# Fitting a helical minibinder to a GDP-mannose pyrophosphatase

A leucine on a loop of the target, the GDP-mannose pyrophosphatase from Chromobacterium, sat at the centre of this site, with both helices of a 64-residue minibinder leaning on it. All structures and outcomes here were computed, and none was measured.

Target sequence: MANAAWEVLDVSVEHANPWFQVWRRQVRLPDGSLIRYFSAQYDRSAVGVLALNAGKVLLVRQYRVLIDREVWAIPAGGVDAGEASLAAAGRELLEETGHAALVLQPLIAFYPTYGSSNQLFEIFLAEQTERRCEQIDGNEVLETGWFDGNEVMEMIARHEIPDSLSLVPLLLAMRQGLFG

Starting binder: MMTKEERREVLEEMLEGLEEMKNEAVDIHLDMLAKGEPYEDVKRQGNLVITLREMIEEVERMLQ

Computed backbone of the complex, before any changes:
């Protein structure tokens, strides 16, 4: 077998908008067959913040138009052009909750759907926060709240936190004992 | 020797000053973070805010 790797022969942009592109790749498989592989391609990652205080996590309640639901989630958003992901995490926490992250560090990064997209999620841990103001983003955030580990597990069991960007760090924090 | 009333007035004045210092330190920390200043400098500034908060809590206990 001369080559077992997937070989990308051609790439074209099938669609573009301000948020992502749709790419089509012509790919040769290891058995020599050809396929067309489509994906959503992002220039920048999204960030999320696991903000902990006294064994409780700060969550936001939001309406998600694509699934027509109100959900609970960690504060999150896209990285702006020219912005470091750490700075984006602090900005999104402040905008969505009115809290400043005083100690902010990387926690985990992952690809939510790498079979169809290159989107990267970068999650940061905020171990200390300081309330600065009321939340700034009233269009996206309906409510904020602090929840302990038991409350979070119940919310997960009731499917109130249905996104991977929130579930991954919340479950990791429970496994690591960050809720106490 | 200060009276109980005079001591209380001094502590309240200290508390106001510490609150102002903490608020300014938070503003500086937010600006440093947004500008992408070196991580150790941002962390040091965040720790300053935490220290000021602890001092405020101590003065508040003394006013109890």
């Amino acid at each position: 077998m001369a080559n077992a790797a997937w070989e990308v022969l051609d790439v074209s942009v099938e669609h573009a908008n301000p948020w992502f592109q749709v790419w089509r790749r012509q790919v040769r498989l290891p058995d020599g067959s050809l396929i067309r592989y489509f994906s959503a391609q992002y220039d920048r990652s999204a960030v999320g913040v696991l903000a902990l205080n006294a064994g409780k996590v700060l969550l936001v309640r939001q309406y998600r138009v694509l699934i027509d639901r109100e959900v609970w989630a960690i504060p999150a958003g896209g990285v702006d052009a020219g912005e470091a992901s750490l700075a984006a995490a602090g900005r999104e926490l402040l905008e969505e909750t009115g809290h400043a992250a005083l100690v902010l560090q990387p926690l985990i990064a992952f690809y939510p759907t790498y079979g169809s997209s290159n989107q990267l999620f970068e999650i940061f841990l905020a171990e200390q926060t300081e309330r600065r103001c009321e939340q700034i983003d009233g269009n996206e955030v309906l409510e904020t709240g602090w929840f302990d580990g038991n409350e979070v597990m119940e919310m997960i069991a009731r499917h109130e936190i249905p996104d991977s960007l929130s579930l991954v760090p919340l479950l990791l924090a429970m496994r690591q004992g960050l809720f106490g | 020797m200060m009276t109980k009333e005079e001591r209380r007035e001094v502590l309240e004045e200290m508390l106001e000053g510490l609150e102002e210092m903490k608020n300014e330190a938070v503003d500086i920390h937010l600006d440093m973070l947004a500008k992408g200043e070196p991580y150790e400098d941002v962390k040091r500034q965040g720790n300053l805010v935490i220290t000021l908060r602890e001092m405020i809590e101590e003065v508040e206990r003394m006013l109890q």

That leucine, target L102, lay against binder H29 on helix 1 and V49 and I50 on helix 2. On one flank, binder L30 and L33 covered a nonpolar patch formed by target L86, A87, L94 and A100. On the other, binder K22 and R53 formed salt bridges with target E130, as binder D27 did with target R132. Each mutant carried substitutions in the binder and was compared with its parent, the best design up to that point.

## 1. D27H and I50L

These substitutions replaced D27, the partner of target R132, and I50, which rested on target L102 and Q128. In silico, they lowered affinity. The mutant could not be placed reliably on the target. Losing the negative charge may have hurt, but the reshaped side chain at 50 could also have contributed.

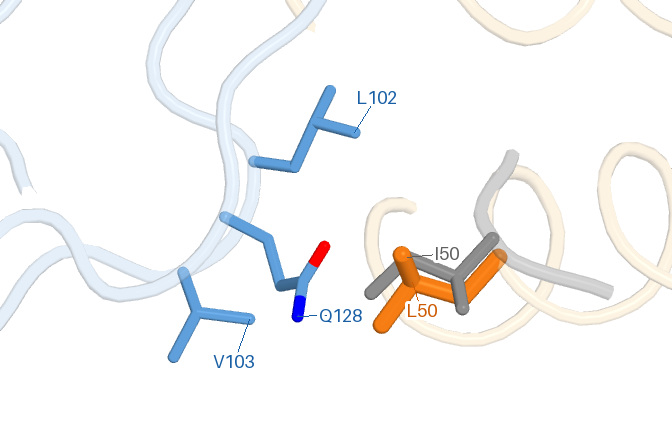
I50L laid onto the parent's pose, with the old side chain in gray, the new one in orange and target L102, V103 and Q128 in blue. Only one of the repeated predictions is pictured each time, with dashes for its possible hydrogen bonds; the text follows the consensus of the predictions, so the two can differ.

## 2. L33M

L33, on helix 1 against target L86 and A87, became methionine. Predicted binding deteriorated. No dependable pose emerged, so I could only guess that the more flexible side chain gained too little packing in this parent to pay for being ordered.

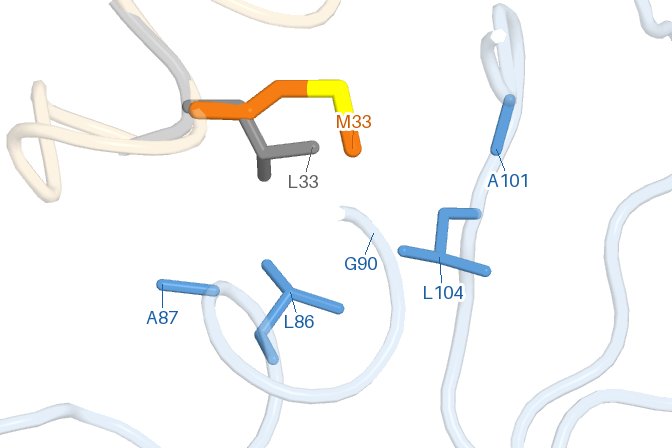
L33M superimposed on the parent's pose, near target L86, A87 and G90.

## 3. L33M and R53K

The same methionine was combined with lysine in place of R53, which had hydrogen-bonded to target Q128 and the T129 backbone while pairing with E130. The modelled hold on the target became looser, and the binding geometry was uncertain. Lysine kept the charge but lacked arginine's spread of hydrogen-bond donors, although L33M alone might have explained the loss.

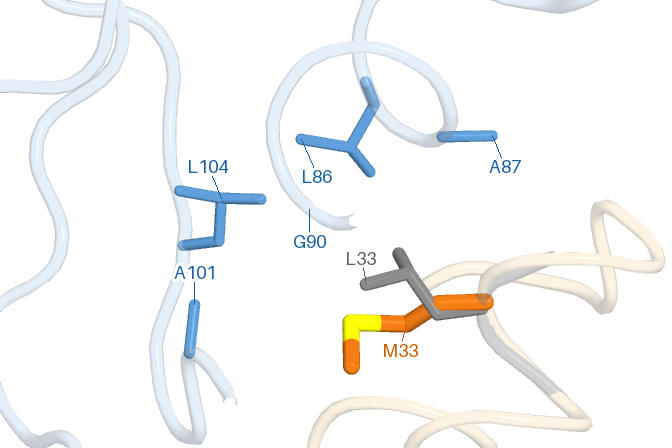
L33M from the double mutant, laid onto the parent's pose beside target L86, A87 and L104.

## 4. D27W and Y39V

Tryptophan replaced the aspartate facing target R132, and valine replaced Y39, a helix 2 residue that grazed target L86, L104 and Q105. Computed engagement of the target waned. With no trustworthy complex to inspect, the missing carboxylate and the shorter reach at 39 both remained suspects.

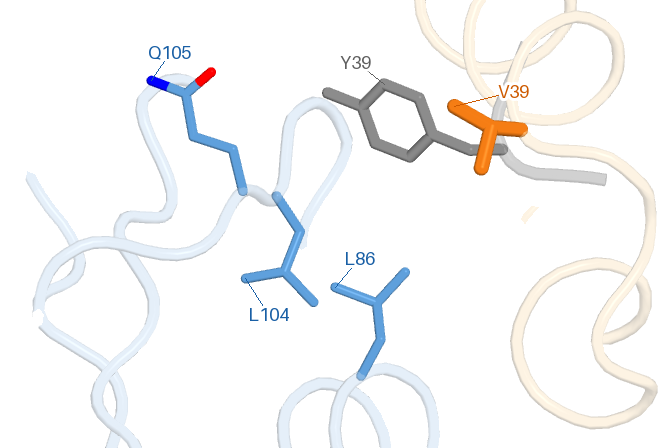
Y39V overlaid on the parent's pose, with target L86, L104 and Q105.

## 5. L30Y

L30, which nestled against target L94 and A100 from helix 1, became tyrosine. This mutant was predicted to associate less readily than the parent. Its placement was too uncertain to assign contacts, but perhaps the larger ring could not be accommodated with the rest of the interface as it stood.

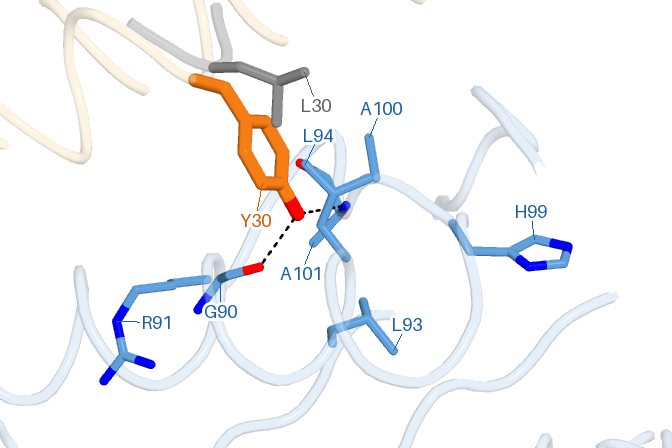
L30Y among target G90, L94, A100 and A101.

## 6. H29L and I50H

Both original residues touched target L102: H29 also hydrogen-bonded to its backbone, and I50 extended to Q128. With leucine at 29 and histidine at 50, predicted binding went down. No convincing pose was found. A polar ring beside the target leucine seemed a plausible liability, though its effect could not be separated from that of H29L.

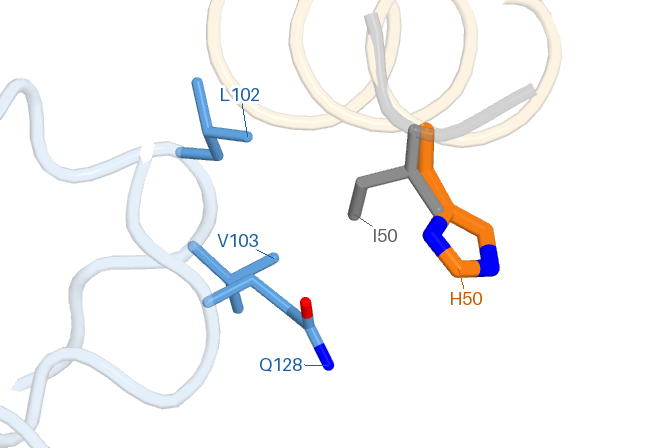
I50H placed on the parent's pose, next to target L102, V103 and Q128.

## 7. V26I

With the starting design still the parent, V26 on helix 1, which leaned on target R132, was enlarged to isoleucine. In silico, the substitution raised affinity. I26 kept the contact with R132 and also reached target E130, so the extra carbon probably filled space along the aliphatic stems of those charged side chains. This mutant became the parent.

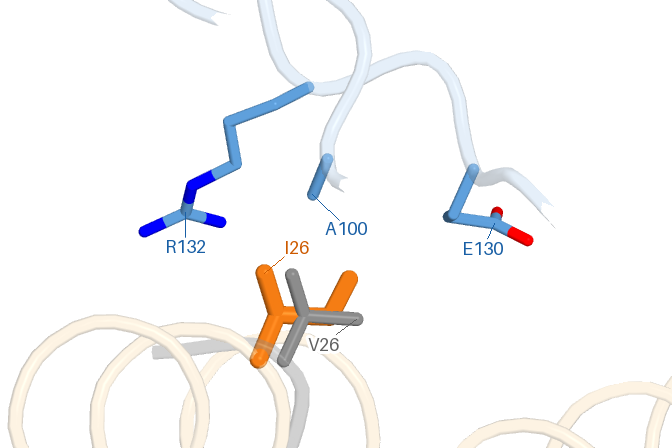
V26I beside target A100, E130 and R132.

## 8. Y39I and N47Q

These helix 2 substitutions replaced Y39, in glancing contact with target L86, L104 and Q105, and N47, which just brushed target V103. Predicted binding deteriorated sharply, and the mutant had no well-defined pose. The light contacts of the original residues did not explain so large a loss.

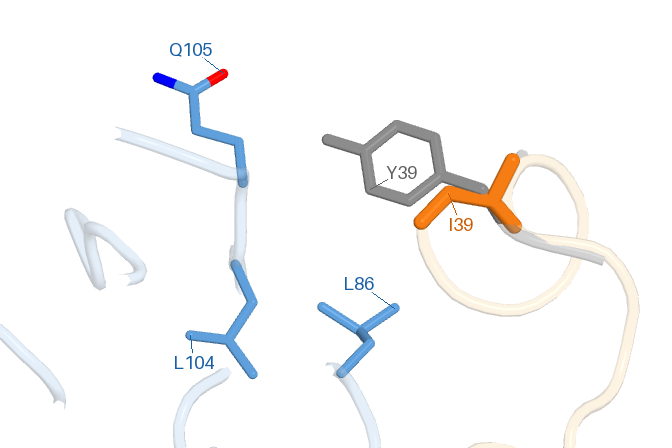
Y39I with target L86, L104 and Q105.

## 9. N23D and R53K

N23, at the fringe of target R132, became aspartate, while lysine again replaced the arginine bonded to target Q128, T129 and E130. The computed hold was looser, with no reliable geometry to examine. Both mutants containing R53K had now fared worse, consistent with a need for the guanidinium group, although neither tested it alone.

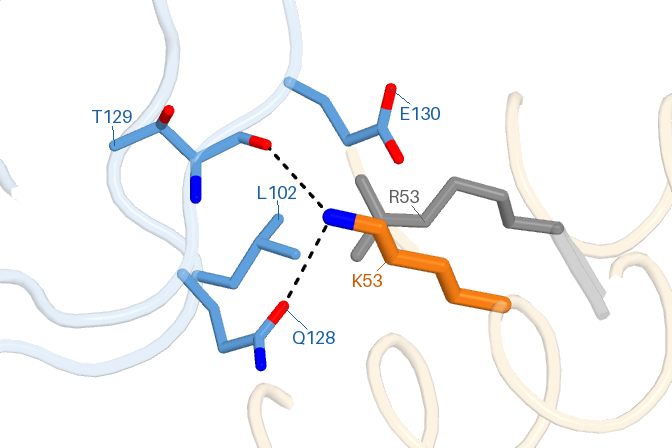
R53K near target L102, Q128, T129 and E130.

## 10. L30Y and V49A

Tyrosine again replaced L30 over target L94 and A100, this time while V49, against target L102, was trimmed to alanine. Modelled engagement intensified, and both substitutions were carried forward.

Y30 hydrogen-bonded to the backbone of target G90 and A101 and lay against G90, L94 and A100. A49 still touched target L102, which binder I26 now reached as well. The smaller residue at 49 may have let the helices settle so that the tyrosine fitted. However, the earlier L30Y mutant had also lacked I26, so the reversal could not be assigned to alanine alone.

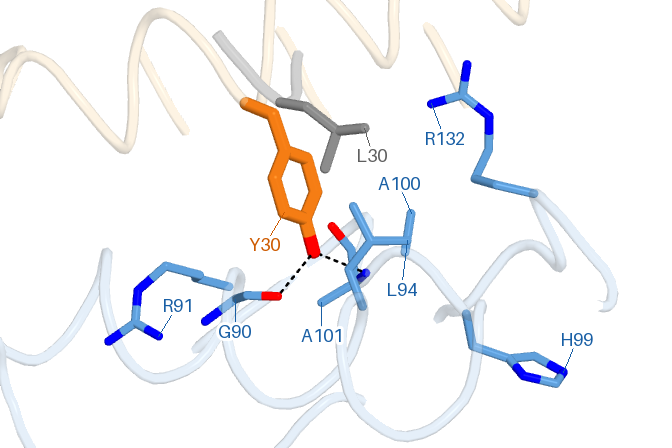
L30Y from the double mutant, with target G90, L94, A100 and A101.

## 11. M21K and H29I

M21 had no persistent contact with the target, whereas H29 rested on target L102 and, in this parent, hydrogen-bonded to the backbone of A101 and L102. With lysine and isoleucine in their places, predicted binding went up, and the mutant became the parent.

I29 kept the packing against L102 without the hydrogen bonds, and K21 made no lasting contact. A branched hydrocarbon may have suited the leucine better than a histidine that had to shed water, but an indirect contribution from K21 remained possible.

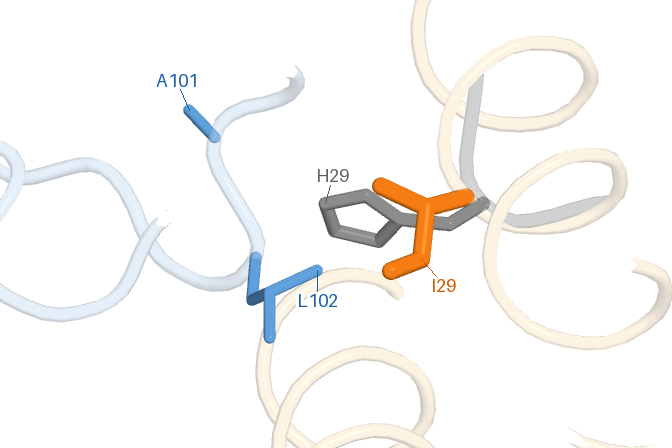
H29I alongside target A101 and L102.

## 12. L33M

L33 still lay against target L86 and A87 when methionine was tried there again. Computed binding improved, and the substitution was kept. M33 touched the same target residues, so the contacts did not explain why a previously unfavorable change now helped. Binder positions 29 and 30, about a helical turn away, had both changed in the meantime and may have left a space better suited to a flexible chain.

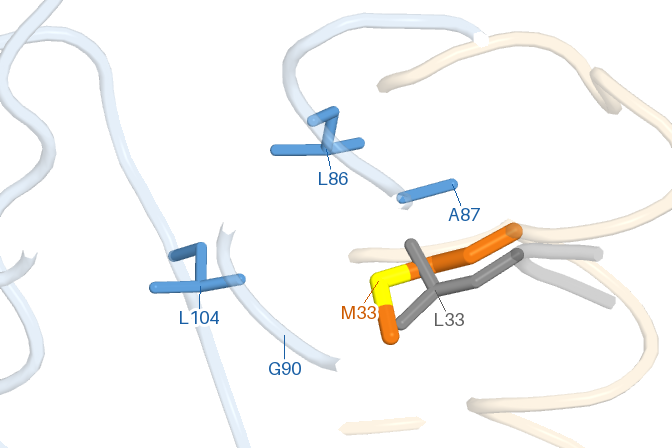
L33M with target L86, A87, G90 and L104.

## 13. Y39M and R53F

By now Y39 sat against target L86 and Q105 and hydrogen-bonded to the L104 backbone, while R53 retained its bonds to target Q128, T129 and E130. With methionine and phenylalanine in their places, predicted engagement waned steeply. No credible pose remained. Neither new side chain could reproduce those polar interactions, so either substitution or both may have removed an anchor of helix 2.

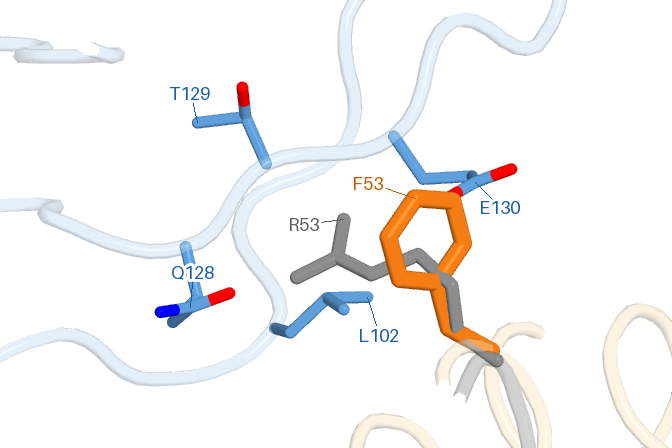
R53F laid onto the parent's pose, near target Q128, T129 and E130.

## 14. D27Y and Y30N

Tyrosine replaced D27, the partner of target R132, and asparagine replaced Y30, which spanned target G90, L94, A100 and A101. The mutant was predicted to associate far less readily than the parent.

Neither new residue held a consistent contact. Binder N23 gained a hydrogen bond to R132, while binder Y39 lost its packing on target L86. The new bond was probably poor compensation for giving up both the salt bridge and the tyrosine's seat.

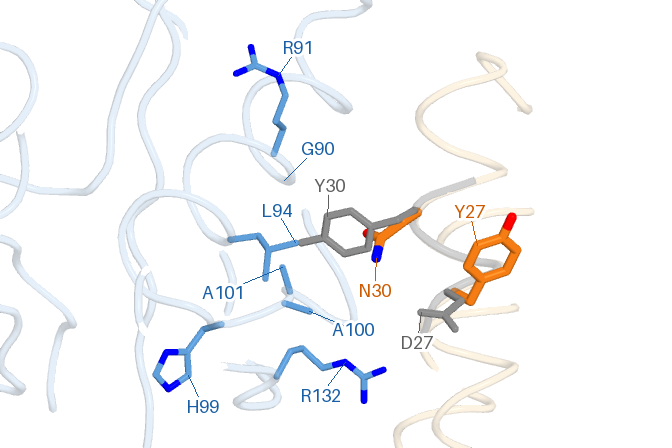
Y30N and D27Y with target G90, L94, A100, A101 and R132.

## 15. A49I

A49, the small helix 2 residue touching target L102, became isoleucine. Predicted binding went far down.

I49 reached target E130 as well as L102, but contacts shifted across the interface. Binder I26 traded target L102 for A100, M33 traded A87 for L104, and Y39 traded L86 for V103. The added bulk seemed to have levered the binder out of its preferred seating, which agreed with the idea that alanine had made room.

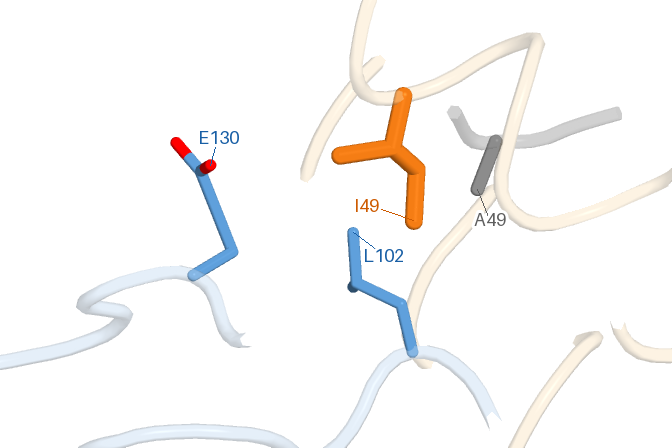
A49I beside target L102 and E130.

## What the target asked of a binder

The best design was mutant 12, which carried M21K, V26I, H29I, L30Y, L33M and V49A. It was predicted to bind far better than the starting design, with a confidently modelled interface.

Final binder: MMTKEERREVLEEMLEGLEEKKNEAIDIIYDMMAKGEPYEDVKRQGNLAITLREMIEEVERMLQ

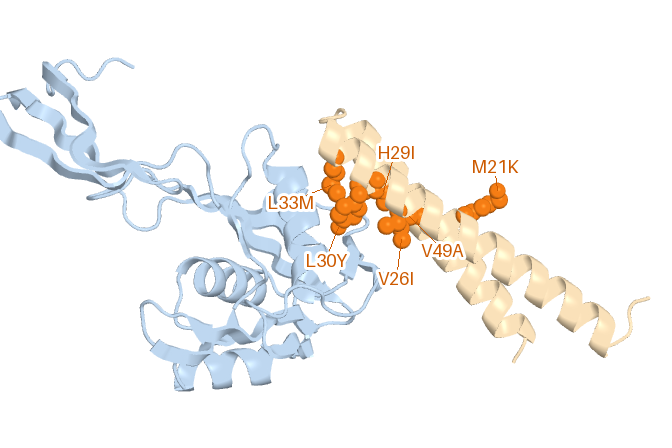
The final complex, with the target in pale blue, the binder in pale orange and the side chains that differ from the start as orange spheres.

The predictions favored a nonpolar collar around target L102, made of isoleucines at binder positions 26, 29 and 50 and a small alanine at 49. In that setting they favored tyrosine at 30, combining packing with hydrogen bonds to the target backbone, and methionine at 33 over target L86 and A87. Both had been unfavorable in the starting design, so their value depended on the rest of the binder.

Around this core, the favored design kept binder Y39 bonded to the target L104 backbone, an acidic D27 facing target R132, and basic K22 and R53 facing target E130, with the arginine also bonding to Q128 and T129. Every mutant that replaced D27, Y39, I50 or R53 was predicted to bind worse, though always with a second substitution present, so these were best left alone on the evidence available. The clearest thing to avoid was extra bulk at 49, where isoleucine alone caused a large predicted loss.